# Side-chain changes in a minibinder against an rRNA methyltransferase

Target, an rRNA (guanine-N(2)-)-methyltransferase sequence from unclassified Chloroflexota: MRQHPGARVLDATAGLGRDSVIAALLGCTVIACERSPVVAWLLRDGLERAAAEPALAVAVARITLHAADAREVMAGLSEADRPDVVIVDPMFPERRKAALVKKEMQLLHRLLGADEEPEALLAAALRCTSRRVVVKRPGDAPPLEGPRPDLVIPGKTARYDIYLAHAGG

Starting binder, 65 residues: MNKAAKLLLKLLKRLVEKGKEAVKKFPDKEKKKMRENFEEIIDAMDLSESDKKKLYSAFNKLMNV

Modelled complex:
Amino acid sequence: MRQHPGARVLDATAGLGRDSVIAALLGCTVIACERSPVVAWLLRDGLERAAAEPALAVAVARITLHAADAREVMAGLSEADRPDVVIVDPMFPERRKAALVKKEMQLLHRLLGADEEPEALLAAALRCTSRRVVVKRPGDAPPLEGPRPDLVIPGKTARYDIYLAHAGG
Amino acid sequence: MNKAAKLLLKLLKRLVEKGKEAVKKFPDKEKKKMRENFEEIIDAMDLSESDKKKLYSAFNKLMNV
């Protein structure tokens, strides 16, 4: 999904930081939220190393990491600090065969038994965002329960369900 | 060792090196859950006994931080 330079992004499911770093490289300021203490420690370490790389240092400076539940972070934001975009990337359904896992984050999630509440996270994101929420889904998955997306954009490896903020209520 | 097992070993070593402060703070209940999940992952992989020993060694180091 296209992000505008200078936009304020909240990554509600930061994980190991891929989406947050991409958004920061594009010029966004990013609030990155990760509720798992173990994953947040790994993310912090990765960001510290990236800050030492000249090609990434400016982008990493745009990222503020909260090792906390994104719903709590969003509830604590002032009106002036509301993000333009909230990104939600809930985990795919559990794979039965660990030998087929190709992504480090999927394996971390399975090892840690991550407990996700994606519908509650979407609801919080919709209350928080000033413009839109972007939910990343597998192409063949149903949308999250709750409000319907306003726009659905297919991508190469994922589908993006876009929810527009209610203008003026 | 298959690709998923190599990834798991790398991950466990990183957690020992970089994530131990967070793992130390886990309640015993969460550590028990991690062990159960780890055992399920290992059982699902078709691994030699030698490969299983390597992964258990790394996991046990993590649990003892």

The binder's first two helices face a largely helical site. On the target, Pro37, Val38, Trp41, Leu42, Leu107, Leu108, Leu111 and Leu112 offer nonpolar surface, bordered by charged residues such as Asp45, Glu104 and Arg110. All structures and binding effects are computed, not measured, and may be mistaken.

Each variant is compared with the parent sequence, the best design up to that point. All changes are in the binder.

## Phe26His and Ile41Val

Loop residue Phe26 rests on target Pro37 and Val38, and Ile41 in helix 2 meets target Arg110 and Leu111. Once both changes are made, the predicted interaction is undermined. No reliable pose emerges. Added polarity or lost bulk could each weaken the packing.

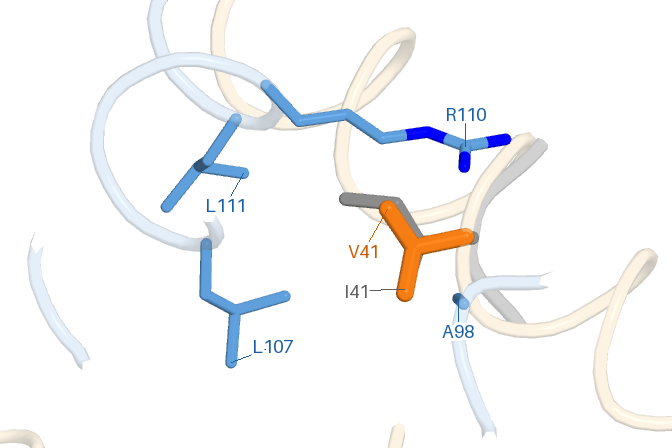
Ile41Val overlaid on the parent pose near target Leu107, Arg110 and Leu111, with the old side chain gray, the new one orange and target residues blue. Here and below, any dashes link polar atoms that lie close in one sampled model; the description keeps to bonds found in a majority of the models.

## Arg14Val and Ala22Phe

In helix 1, Arg14 forms a salt bridge with target Glu104, and Ala22 sits against target Pro37, Val38 and Trp41. The pair seems to hurt predicted binding, and the binder's placement becomes uncertain. Valine cannot keep the bridge, and phenylalanine may crowd its site.

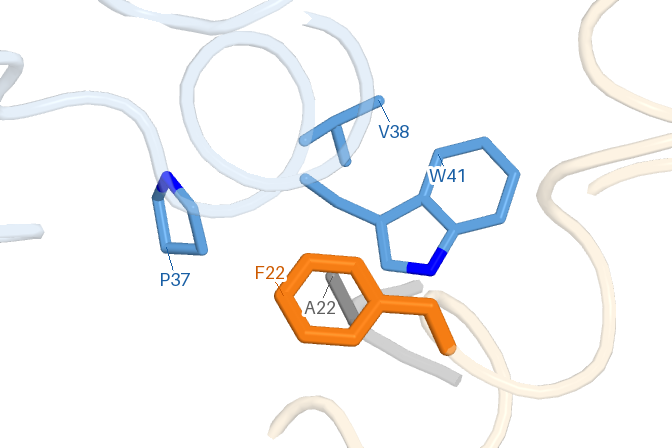
Ala22Phe with target Pro37, Val38 and Trp41.

## Arg14His and Leu15Trp

This variant replaces the bridging Arg14 and its neighbor Leu15, which contacts target Leu42 and Leu108. Calculations indicate that the changes disfavor complex formation. Without a dependable pose, a lost bridge cannot be distinguished from an oversized tryptophan as the cause.

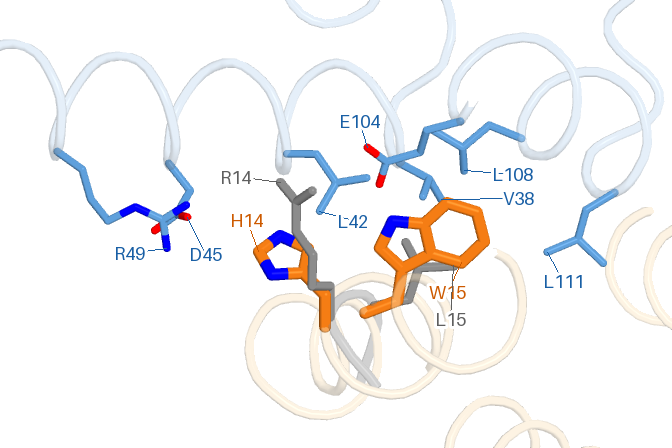
Leu15Trp and Arg14His overlaid on the parent pose near target Leu42, Glu104 and Leu108.

## Glu21Leu

Glu21 in helix 1 lies against target Trp41. With leucine here, the modelled interaction is weakened and the pose is unresolved. Leucine would ordinarily suit an aromatic neighbor, so the contacts do not explain this result.

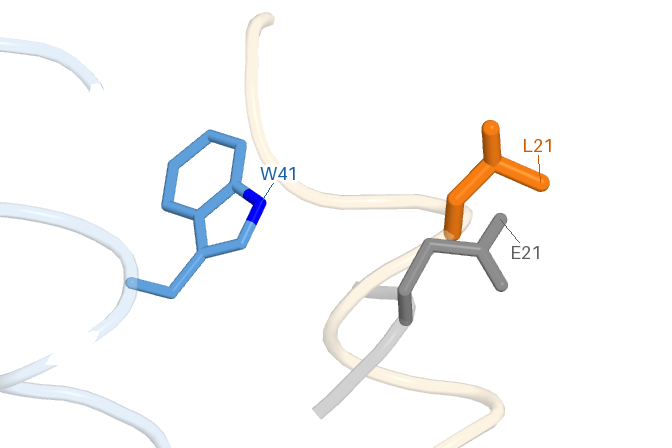
Glu21Leu beside target Trp41.

## Leu7Trp and Ala22Val

Leu7 in helix 1 touches target Lys102, Lys103, Glu104 and Leu107, while Ala22 faces the patch around target Pro37. The pair seems to help predicted binding greatly, and the variant becomes the parent sequence.

The binder shifts. Trp7 lies on target Glu104, Leu107 and Leu108, and Val22 on target Pro37 and Trp41. Binder Leu11 moves from target Glu104 to Leu42, while binder Arg14 trades target Glu104 for a bridge to Asp45 and contact with Trp41. The larger side chains plausibly fill the nonpolar surface better, although neither can be credited alone.

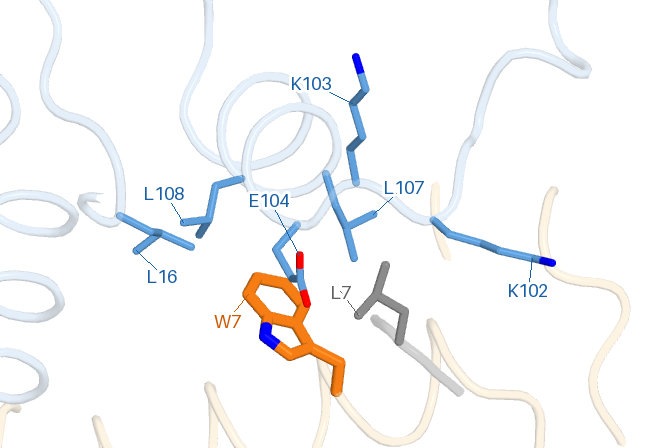
Leu7Trp with target Glu104, Leu107 and Leu108.

## Met45Glu

Met45, in the loop after helix 2, now rests on target Leu107. Calculations indicate that glutamate strongly disfavors complex formation. Glu45 only grazes target Lys103 and Arg110, suggesting that nonpolar contact is lost with no firm interaction to replace it.

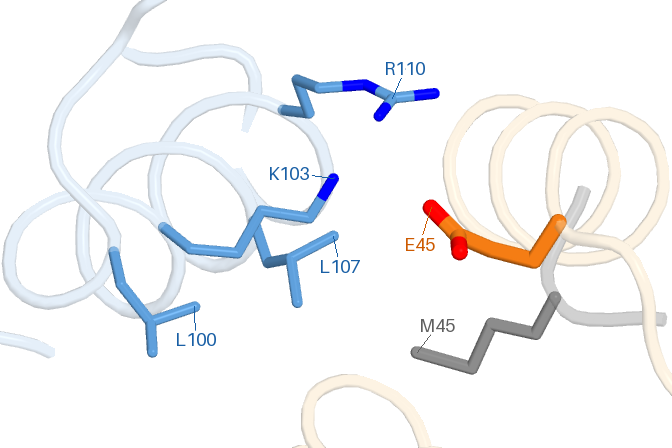
Met45Glu near target Lys103, Leu107 and Arg110.

## Lys18Phe

Lys18 in helix 1 leans on target Trp41. Once phenylalanine replaces it, the predicted interaction is weaker. Phe18 touches the same residue, so the contacts leave the decline unexplained.

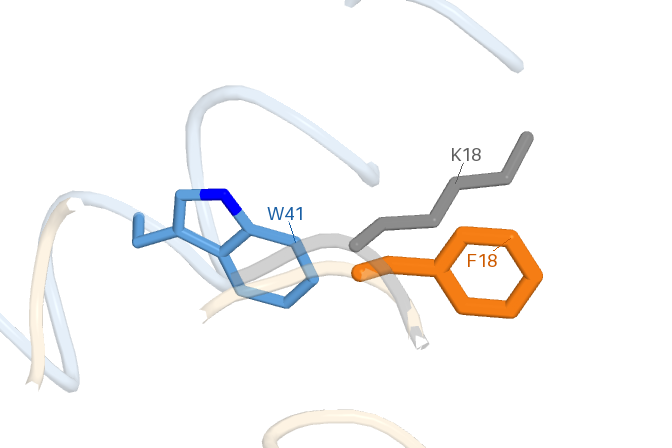
Lys18Phe beside target Trp41.

## Met45Gln

Glutamine replaces the methionine that contacts target Leu107. The change seems to hurt predicted binding severely, leaving no trustworthy pose. Since glutamine is neutral, lost nonpolar contact is a likelier explanation for both Met45 results than charge alone.

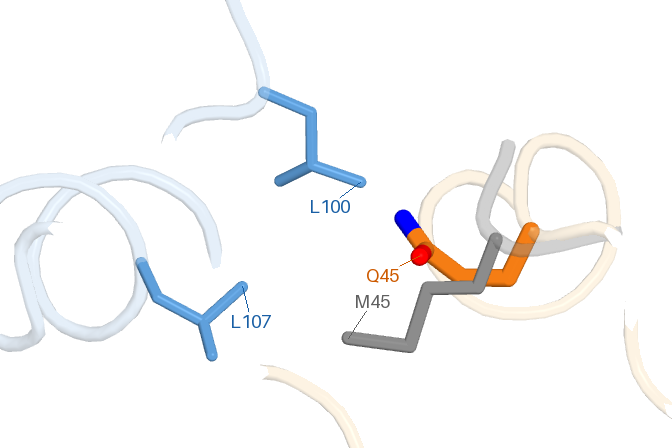
Met45Gln overlaid on the parent pose near target Leu100 and Leu107.

## Phe26Leu

In the parent sequence, Phe26 touches target Val38. Calculations indicate that leucine favors complex formation, and it is carried forward. Leu26 keeps the same contact. A smaller nonpolar side chain may fit more easily, though the contacts show no clear cause.

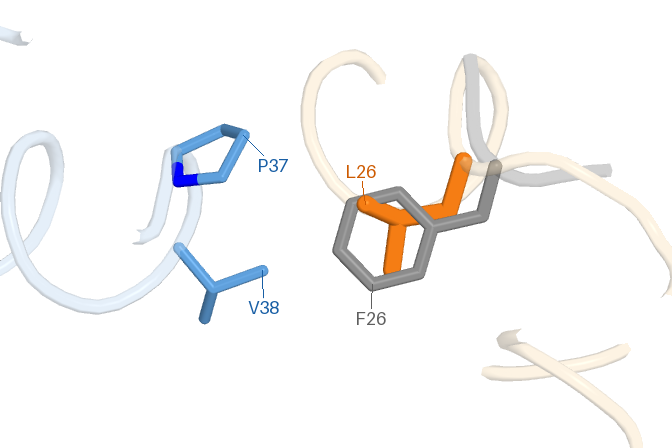
Phe26Leu with target Pro37 and Val38.

## Arg14Tyr

Arg14 touches target Trp41 and bridges to target Asp45, but lies near the like charge of target Arg49. Once tyrosine is introduced, the modelled interaction is strengthened, and this variant becomes the parent sequence.

Tyr14 fits against target Trp41, Leu42 and Asp45 and hydrogen-bonds to Asp45. It probably preserves a polar link while adding packing and removing repulsion. Elsewhere, binder Lys33 gains a bridge to target Asp115, and binder Asn37 moves its hydrogen bonding from target Leu111 to Arg110.

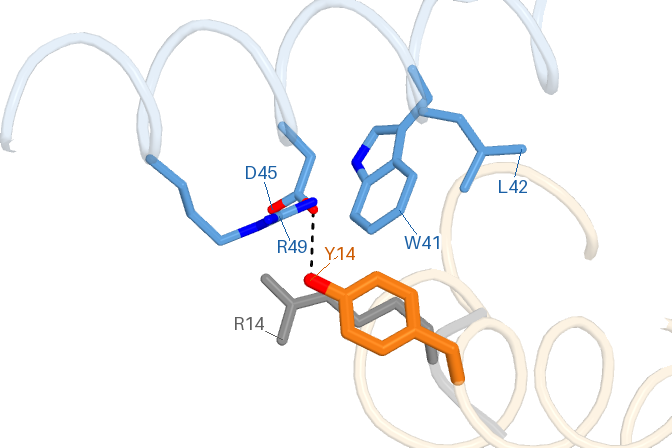
Arg14Tyr among target Trp41, Leu42, Asp45 and Arg49.

## Lys3Leu

Lys3, early in helix 1, has no lasting target contact. The change seems to do nothing to predicted binding and is not kept. Leu3 also stays off the target, which probably explains the indifference.

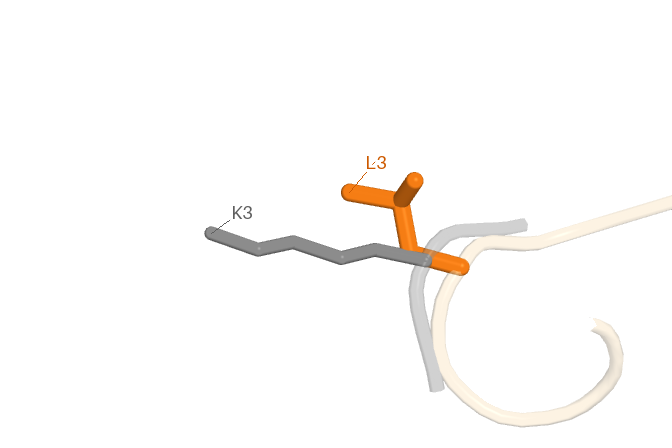
Lys3Leu, with no target residue close enough to draw.

## Leu11Arg and Ser57Glu

Leu11 contacts target Leu42, whereas Ser57 in helix 3 is off the interface. Calculations indicate that the pair strongly disfavors complex formation. Arg11 meets target Leu108 instead, Glu57 makes no stable contact, and binder Met34 loses target Leu111. A charge among leucines is the likelier problem, but it is not tested alone.

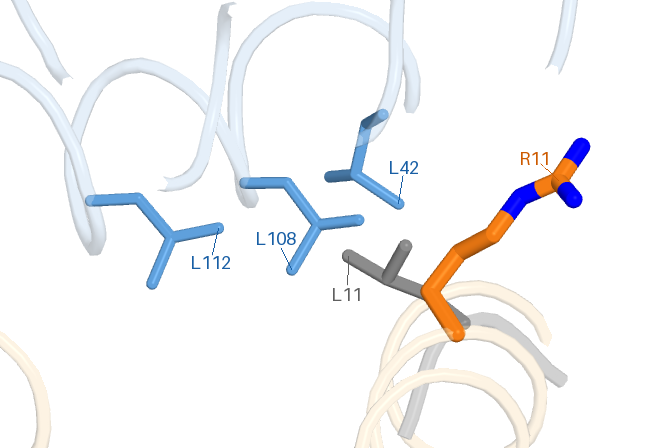
Leu11Arg near target Leu42, Leu108 and Leu112.

## Met45Glu with Leu26 and Tyr14 present

Met45 now touches target Val101 as well as Leu107. With glutamate substituted, the predicted interaction is about as strong as that of the parent sequence, which is retained.

This time Glu45 forms a salt bridge with target Lys103. That may offset the lost packing, including binder Trp7's contact with target Leu107. The cost of a polar residue here apparently depends on whether it finds a partner.

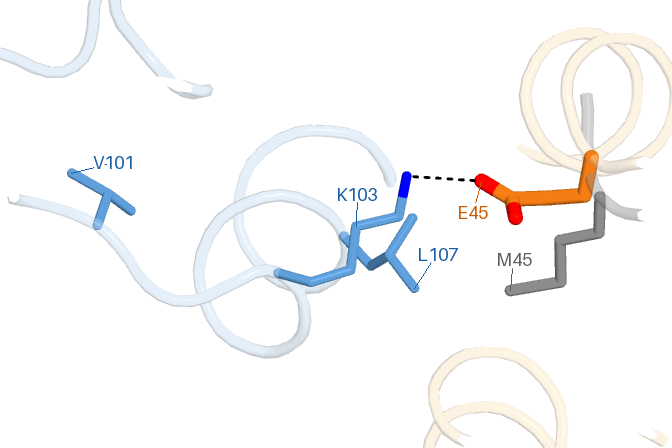
Met45Glu with target Val101, Lys103 and Leu107.

## Asn2Asp

Asn2, in the N-terminal loop, makes no persistent target contact. The change seems to leave predicted binding about the same and is set aside. Asp2 likewise finds no partner, so its charge probably matters little.

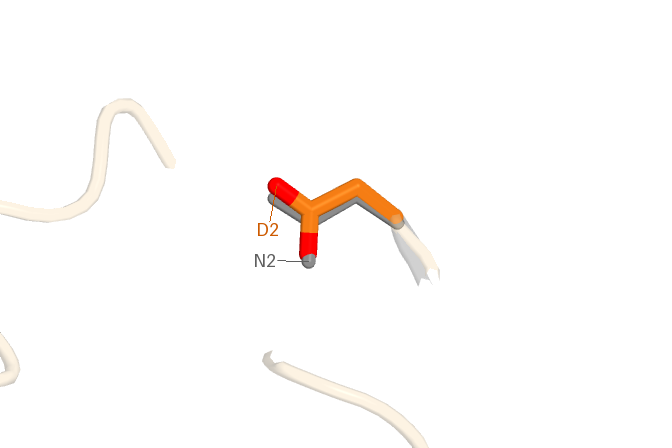
Asn2Asp, with no target residue near enough to show.

## Leu12Ile

Leu12 in helix 1 just brushes target Leu111. Calculations indicate that isoleucine is roughly neutral toward complex formation, and the parent sequence stands. Ile12 has no regular target contact, while binder Leu11 gains target Leu108. The marginal contact at position 12 appears dispensable.

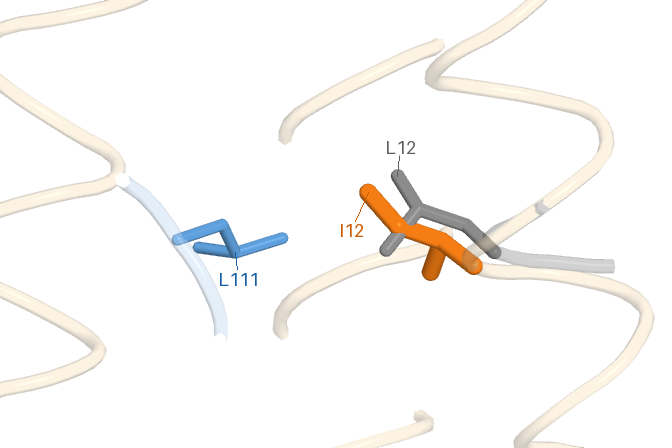
Leu12Ile near target Leu111.

## Leu12Ala and Lys33Arg

Leu12 lies at the edge of target Leu111, and Lys33 in helix 2 bridges to target Asp115. Once both are changed, the predicted interaction is badly undermined, with no reliable pose. Alanine might remove support within the binder, or arginine might disturb the bridge, but the effects cannot be separated.

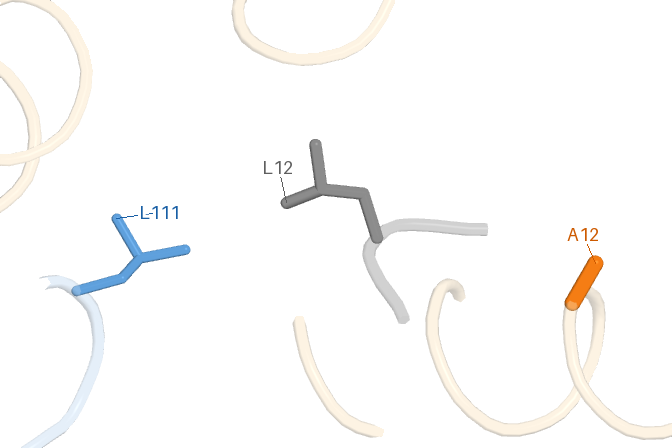
Leu12Ala overlaid on the parent pose near target Leu111.

## Ala4Lys and Ala44Val

Ala4 in helix 1 touches target Lys102, and Ala44 in helix 2 touches target Lys97 and Val101. The pair seems to make little difference to predicted binding and is not adopted. Lys4 meets target Lys103 and Glu104, and Val44 adds target Leu100, but binder Met45 loses target Leu107. Gains and losses may cancel.

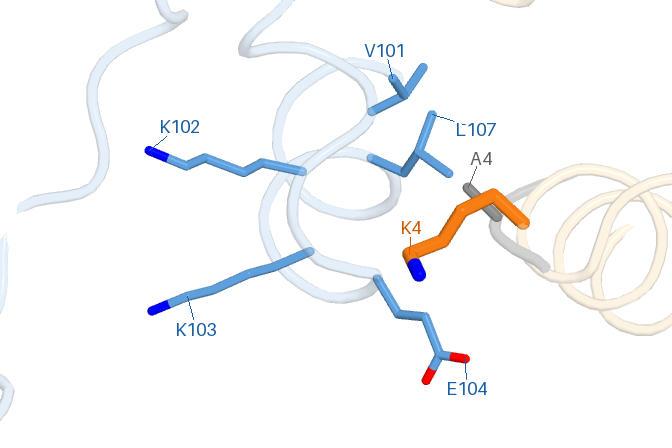
Ala4Lys near target Lys102, Lys103 and Glu104.

## Glu40Val

Glu40 in helix 2 forms a salt bridge with target Arg110. Calculations indicate that valine is about neutral toward complex formation, so glutamate stays. Val40 scarcely reaches the arginine, implying that the bridge contributes little.

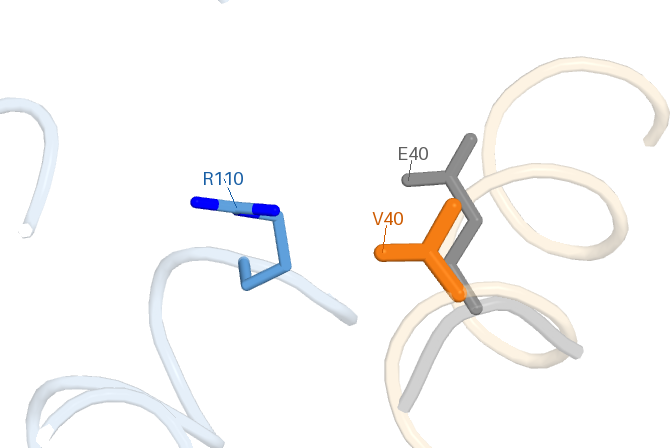
Glu40Val beside target Arg110.

## Trp7Leu and Tyr14Arg

These changes restore two starting residues. Trp7 covers target Glu104, Leu107 and Leu108, and Tyr14 contacts target Trp41, Leu42 and Asp45. Once both revert, the modelled interaction is sharply weakened.

The binder shifts, with Leu7 on target Lys102 and Leu107 and Arg14 again bridging to target Glu104. Binder Leu11, Leu15 and Lys33 lose target Leu42, Trp41 and Asp115, respectively. Val22 and Leu26 alone apparently cannot hold the favored pose.

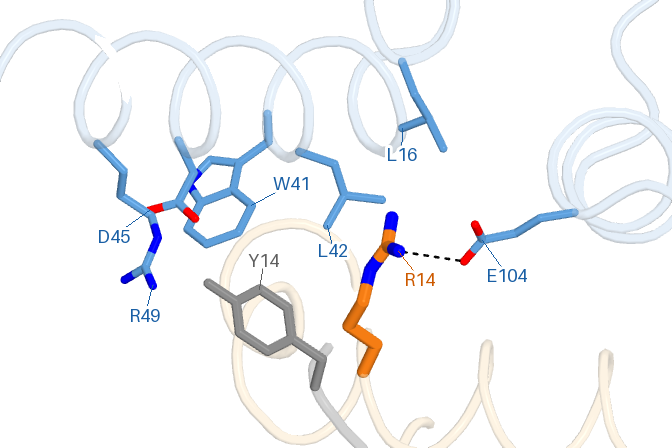
Tyr14Arg with target Trp41, Leu42, Asp45 and Glu104.

## Final design and target preferences

The best design carries Leu7Trp, Arg14Tyr, Ala22Val and Phe26Leu. It has a confidently modelled interface and is predicted to bind far better than the start.

Final sequence: MNKAAKWLLKLLKYLVEKGKEVVKKLPDKEKKKMRENFEEIIDAMDLSESDKKKLYSAFNKLMNV

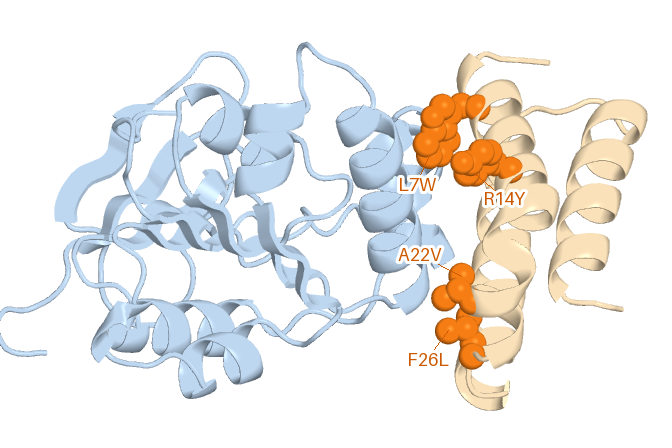
The final complex, with the target pale blue, the binder pale orange and side chains that differ from the start as orange spheres.

The predictions favor a mainly nonpolar interface anchored by helix 1. Binder Trp7 covers target Leu107 and Leu108, and Tyr14 joins packing on target Trp41 and Leu42 with a hydrogen bond to Asp45. Leucines at binder positions 11 and 15 meet target Leu42, while moderately sized aliphatic residues at 22 and 26 suit target Pro37 and Val38. In helix 2, Met34, Phe38 and Ile41 cover target Leu111.

At the margins, the predictions favor lysine over phenylalanine at binder position 18, and glutamate over leucine at 21 in the starting design. Position 45 accepts methionine, or glutamate when it pairs with target Lys103. Positions 2, 3 and 40 tolerate the changes tried. An unpartnered polar residue at 45 is best avoided, as are, on the weaker evidence of paired changes, a charge at 11 and large rings at 15 or 22.